Interviewer: The target is a CbiX/SirB N-terminal domain-containing protein from a Leptospiraceae bacterium: MRSNRGFILLDHGSRRAEANAVVEAVAGEIQNRRPDLSVAWAHLEICPPDLRSVVANMAEDGKREIIVHPFMLAPGKHAARDIPGLVATLESEYPQISFRVTAPIGAHPDLATIVLDRAKV

The starting binder is a nanobody, numbered sequentially along its chain: QVQLQESGGGLVQPGGSLRLSCAASGSTSSIEYMGWYRQVPGKERELVATISIIGSTYFADSARGRFTISRGNAKNTVYLQMNNLKPEDTAVYYCWSRDSDSDDGPTWGQGTQVTVSS

Structure prediction before any mutation:
Amino acid sequence: MRSNRGFILLDHGSRRAEANAVVEAVAGEIQNRRPDLSVAWAHLEICPPDLRSVVANMAEDGKREIIVHPFMLAPGKHAARDIPGLVATLESEYPQISFRVTAPIGAHPDLATIVLDRAKV
Amino acid sequence: QVQLQESGGGLVQPGGSLRLSCAASGSTSSIEYMGWYRQVPGKERELVATISIIGSTYFADSARGRFTISRGNAKNTVYLQMNNLKPEDTAVYYCWSRDSDSDDGPTWGQGTQVTVSS
């Protein structure tokens, strides 16, 4: 199935490759579960790929809808402002693409399950 | 201080192949990423490909499927294998690195010219 819909996990970015690998691994797992989406990851800053680069690739691929998920538990004041602003800029540059920014992971109920599993309690 | 030395550029016919190499020297133990950008005169540098110290890779759409990136045995050398080259791949190719310890941003090589002409 050729996907018409892009899905981007967006984290802060780190100078540490090991830290950046987390969002990449989760994007891969989502892609495995949803072959109908084109799933990618991006970083707000520091290391490639950045959001602009990933969106450019998806536009080249003919995507008409892009969903951006802030892969963050609690985005700070700057990220909460900067992500909608950056997406708004991209909307003006790619008028053929519909963008949507989801809520971040936040305090999603399933996080308690993950925490307890990691703690083996 | 990291220094980057590129090699492997040149003139090639469309459909041909080139292999670019970049060797890092100096304080290389903190390098987390290496990769390649390219620049056509009058345009900004654009990402071609990156590889992290743990092996994660990323490719611009223009390179995906035609180019591969790899690291040498000591992980201080990165290679860009470019296949099925097209005239639009003509550019100066810059090696690039980023380390974990510096706030100054990435280190750049001097660039190597790749020319694809019919």

How does it sit?

Designer: CDR1 lies against the target's Arg16, Ala17 and Asn20. CDR2 spreads from the target's Glu24 across Trp41, Pro48 and Pro49 to Asn57, while CDR3 meets its Arg15, Ile46 and Pro48. Nothing here has been made or measured, so all structures and outcomes are predictions.

Interviewer: The binder's Tyr33, in CDR1, rests on the target's Ala17 and Cys47 and hydrogen-bonds to Asn20. What is the impact of Tyr33Gly?

Designer: Predicted binding strength decreases, and no reliable pose emerges. Glycine probably leaves a gap where the side chain bridged a target helix and loop.

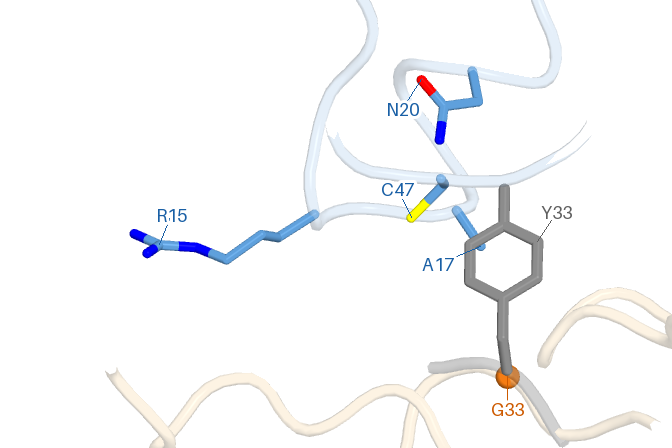
Tyr33Gly overlaid on the earlier pose, with the old side chain gray, the new residue orange and target Ala17, Asn20 and Cys47 blue. Throughout, dashed lines are the polar contacts of just the one model drawn; the discussion ignores those that don't recur across predictions.

Interviewer: Thr50 in CDR2 touches the target's Pro48. Summarise the consequence of Thr50Phe.

Designer: Reduced binding is predicted, with the placement uncertain. The ring may be too bulky beside that proline.

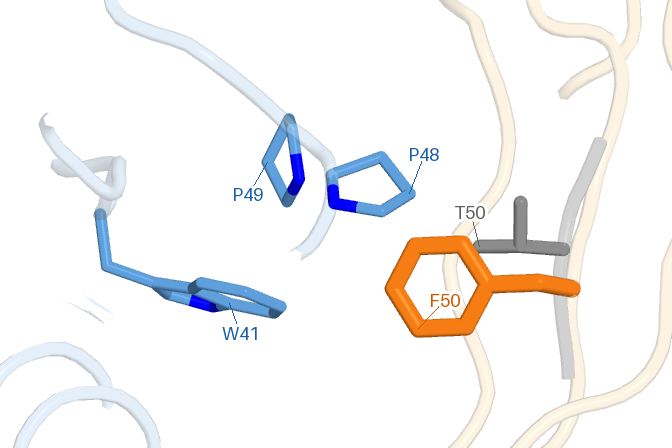
Thr50Phe with target Trp41, Pro48 and Pro49.

Interviewer: Tyr58 in CDR2 contacts the target's Trp41, Pro49 and Val54 and hydrogen-bonds to Asn57. Does Tyr58His affect binding?

Designer: It seems to: modelled binding weakens, and the pose is doubtful. A smaller, more polar ring may suit this hydrophobic patch poorly.

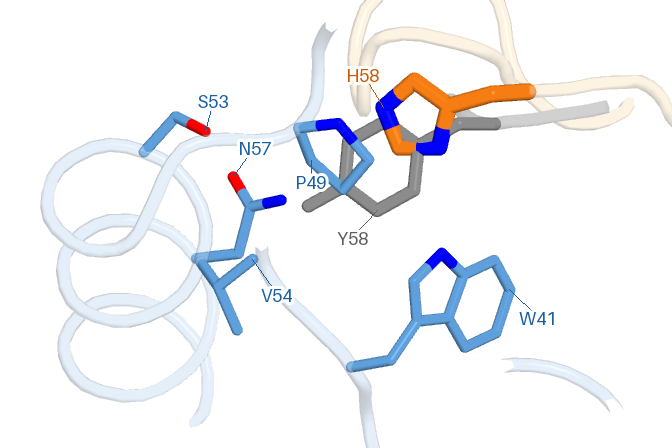
Tyr58His with target Trp41, Pro49, Val54 and Asn57.

Interviewer: Glu32 in CDR1 lies against the target's Arg16 and hydrogen-bonds to the Ala17 backbone. With Glu32Tyr, gain, loss or no real change?

Designer: A predicted loss, without a trustworthy pose. Removing an acid from beside the target's arginines is a plausible cause.

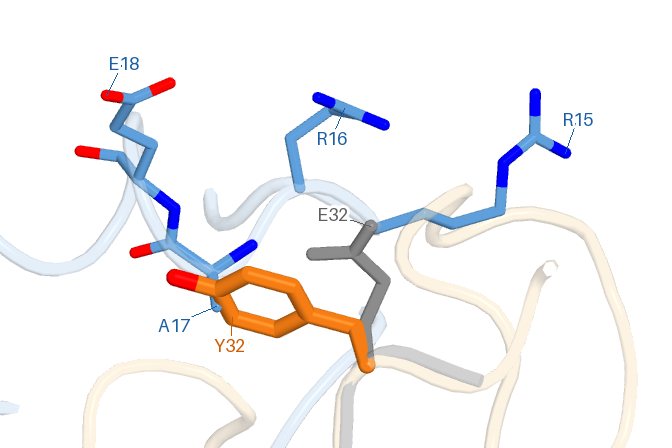
Glu32Tyr overlaid on the earlier pose, near target Arg15, Arg16 and Ala17.

Interviewer: Back to Tyr33, with its packing and its bond to the target's Asn20. Does Tyr33Met qualify as an improvement?

Designer: It doesn't; computed binding goes down, and the mutant has no dependable placement. Hydrophobic bulk alone apparently cannot replace tyrosine.

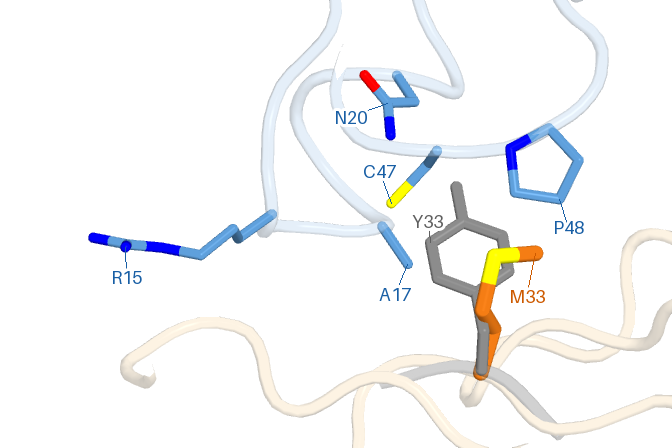
Tyr33Met overlaid on the earlier pose, near target Ala17, Asn20 and Cys47.

Interviewer: Ser56 in CDR2 hydrogen-bonds to the target's Glu24. Does Ser56Asp make a weaker binder?

Designer: Yes, weaker in the prediction, with an uncertain pose. It trades a hydrogen-bond donor for a negative charge, which Glu24 would likely repel.

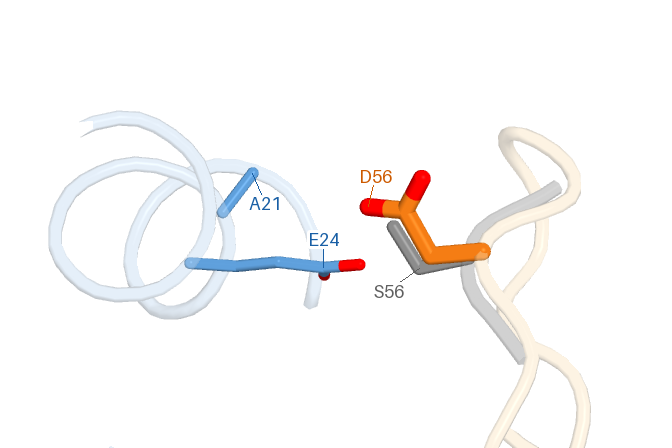
Ser56Asp overlaid on the earlier pose, near target Ala21 and Glu24.

Interviewer: What impact does Glu32Trp have, replacing the acid that meets the target's Arg16 and Ala17?

Designer: Expected binding strength decreases, again with no convincing pose. Both aromatics remove the charge and add bulk, and either change could be responsible.

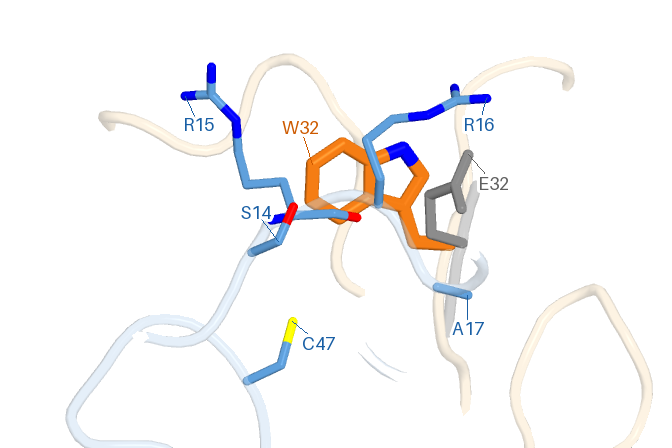
Glu32Trp overlaid on the earlier pose, near target Arg15, Arg16 and Ala17.

Interviewer: Arg98 in CDR3 leans on the target's Ile46 and hydrogen-bonds to its backbone. What follows from Arg98Leu?

Designer: Enhanced binding is predicted, and this mutant becomes the template. Leucine gives up the hydrogen bond and nestles against the target's Arg15 and Cys47. The binder's Glu32 also reaches Arg15, while its Thr50 loses the target's Pro48. Removing a positive charge near Arg15 probably helps, as may the nonpolar fit.

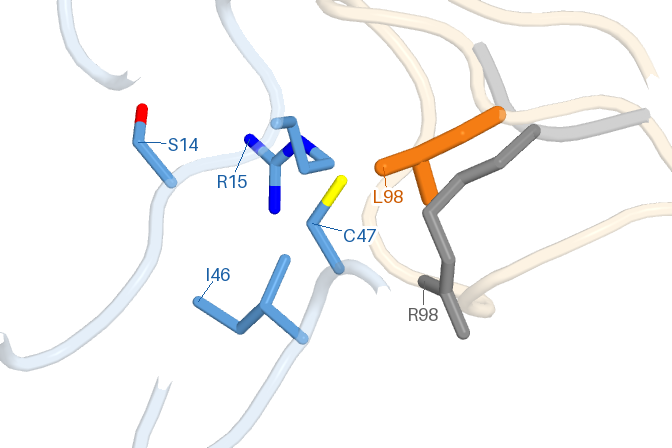
Arg98Leu with target Arg15, Ile46 and Cys47.

Interviewer: In this template, Tyr58 contacts the target's Trp41 and Pro49 and still bonds to Asn57. Does Tyr58Phe affect binding?

Designer: It seems to: predicted binding improves, so the template now carries Tyr58Phe + Arg98Leu. The ring lies on the target's Pro49, Ser53 and Val54. The binder's Phe59 backbone now bonds to the target's Asn57, its Thr50 regains Pro48, and its Asp61 touches Glu60. Given the histidine result, I infer that a hydrophobic ring matters more here than a polar group.

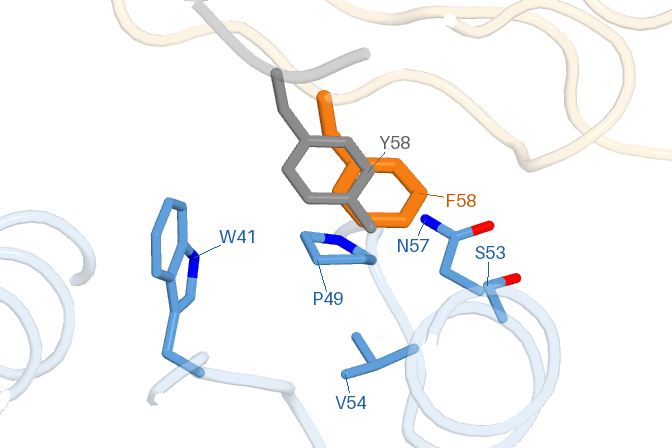
Tyr58Phe with target Pro49, Ser53, Val54 and Asn57.

Interviewer: Tyr33 still touches the target's Ala17 and Cys47 and bonds to Asn20. Is Tyr33Phe a gain, a loss or no real change?

Designer: A predicted loss. Phenylalanine keeps Ala17 and Cys47 and adds the target's Arg15 and Arg16, but cannot bond to Asn20. The extra packing apparently fails to make up for the hydroxyl.

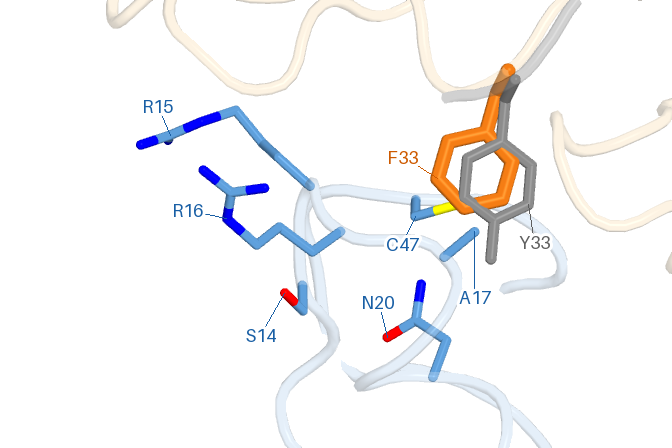
Tyr33Phe with target Arg15, Arg16, Ala17, Asn20 and Cys47.

Interviewer: Would Ser56Ile, replacing the hydrogen-bond partner of the target's Glu24, qualify as an improvement?

Designer: It wouldn't; modelled binding goes down. Isoleucine presses against the target's Ala21 and Glu24 without the bond. Like aspartate, it has no donor for that acid, which may explain both results.

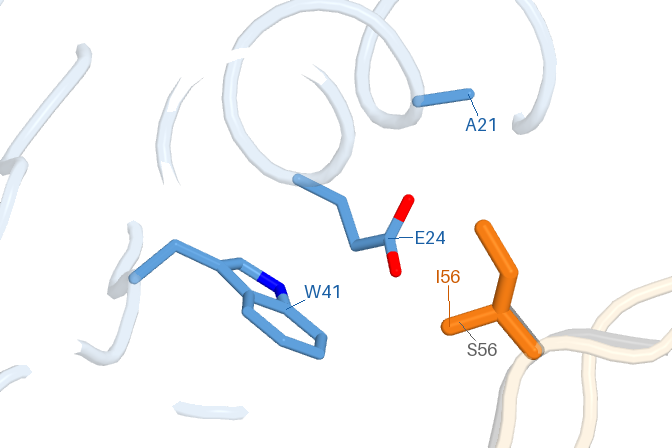
Ser56Ile with target Ala21, Glu24 and Trp41.

Interviewer: Phe59 in CDR2 bonds through its backbone to the target's Asn57. Is the Phe59Val mutant a weaker binder?

Designer: Yes, it is predicted to be weaker. Valine only grazes Asn57. The binder's Phe58 also loses the target's Ser53 and Val54, and its Arg64 loses a bond to the Asn57 backbone. The ring at 59 may hold this stretch in position.

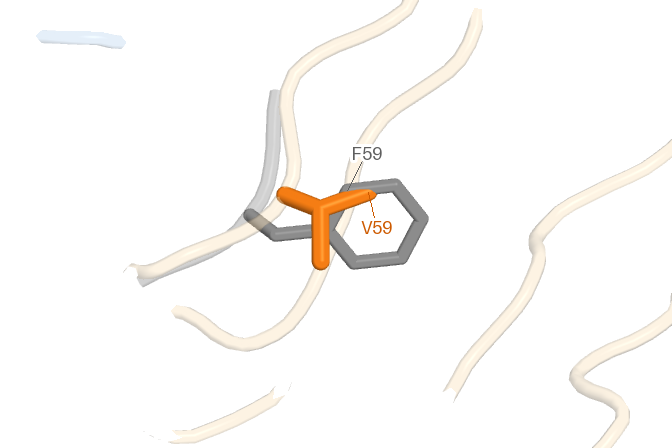
Close-up of Phe59Val, with no target residue near enough to draw.

Interviewer: Ser100 in CDR3 just brushes the target's Arg15 and Arg16. What is the impact of Ser100Trp?

Designer: Computed binding strength decreases. Tryptophan makes fuller contact with both arginines, so the contacts don't explain the drop.

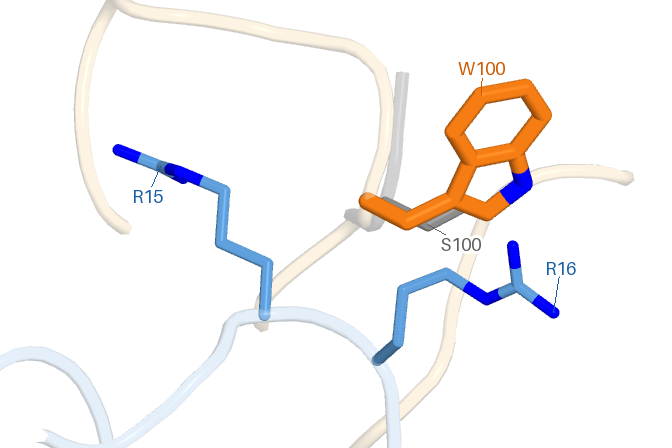
Ser100Trp with target Arg15 and Arg16.

Interviewer: Summarise Tyr33Gln, at the residue linking the target's Ala17, Asn20 and Cys47.

Designer: Essentially unaltered binding is predicted, and the template keeps tyrosine. Glutamine touches the target's Pro48 instead, and the binder's Asp61 comes near the target's own Asp61, a like charge. So the Asn20 bond is not indispensable. Polarity may be what separates glutamine and tyrosine from glycine, methionine and phenylalanine, but the contacts don't settle it.

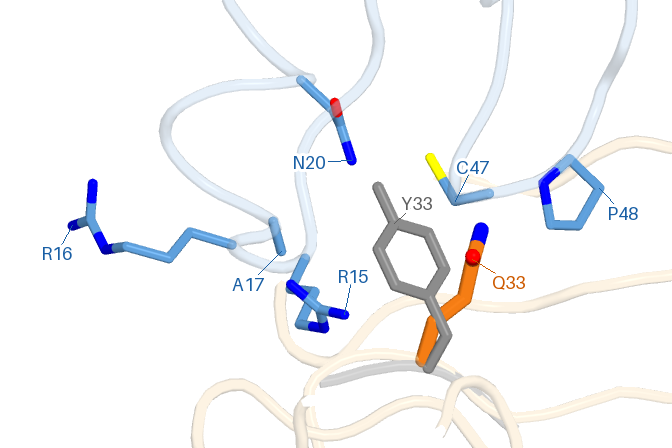
Tyr33Gln with target Ala17, Asn20, Cys47 and Pro48.

Interviewer: Does Phe59Tyr, at the residue whose backbone bonds to the target's Asn57, affect binding?

Designer: It doesn't appear to in the prediction, so phenylalanine stays. The backbone bond survives, consistent with either aromatic ring supporting this segment.

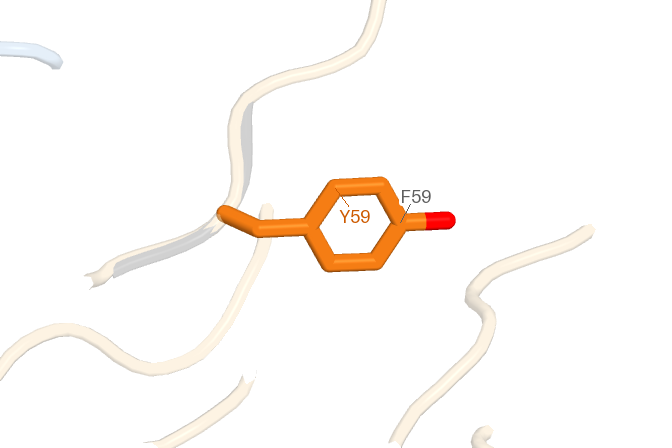
Close-up of Phe59Tyr, with no target residue near enough to draw.

Interviewer: Glu32 now touches the target's Arg15 and Arg16 and bonds to the Ala17 backbone. Gain, loss or no real change for Glu32Asp?

Designer: A predicted gain, and it joins the template. Aspartate keeps the bond and Arg16, leaves Arg15 and settles against Ala17, while the binder's Ser100 closes in on Arg16. Ala17 begins a helix, where exposed backbone NH groups welcome an acid, and the shorter one may fit more snugly.

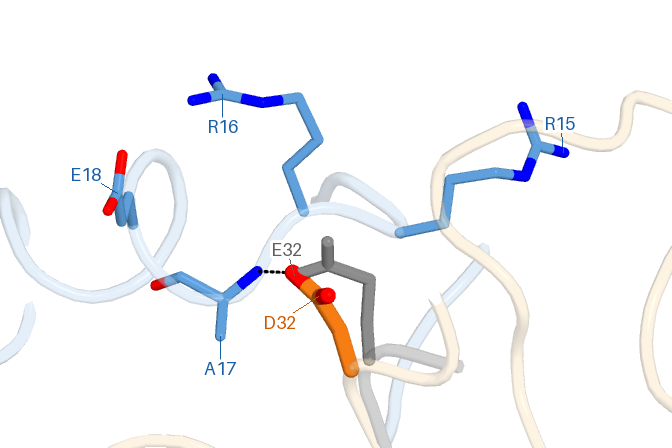
Glu32Asp with target Arg15, Arg16 and Ala17.

Interviewer: Which design is best overall?

Designer: Glu32Asp + Tyr58Phe + Arg98Leu, which is predicted to bind far better than the start, with moderate confidence in its interface: QVQLQESGGGLVQPGGSLRLSCAASGSTSSIDYMGWYRQVPGKERELVATISIIGSTFFADSARGRFTISRGNAKNTVYLQMNNLKPEDTAVYYCWSLDSDSDDGPTWGQGTQVTVSS

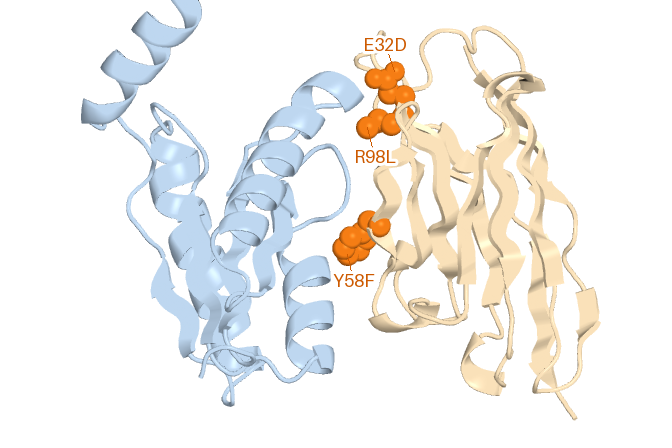
The final complex, target pale blue and binder pale orange, with the substituted side chains as orange spheres.

Interviewer: What does this target want from a binder?

Designer: Around the target's Arg15, Arg16 and Ala17, the predictions favor a short acid at binder position 32 and leucine at 98, which also reaches the target's Ile46 and Cys47. They favor tyrosine at 33, with glutamine tolerated, and serine at 56 to bond with the target's Glu24. Position 58 does best with phenylalanine against the target's Pro49 and Val54, backed by an aromatic at 59.

Other contacts in the final model go untested by substitution. The binder's Asp103 and Arg64 form salt bridges with the target's Arg15 and Asp61 respectively, and its Leu47 and Trp96 join Thr50 around the target's Pro48.

The predictions argue against bulky aromatics at 32, 50 and 100, glycine or nonpolar residues at 33, aspartate or isoleucine at 56, histidine at 58 and valine at 59.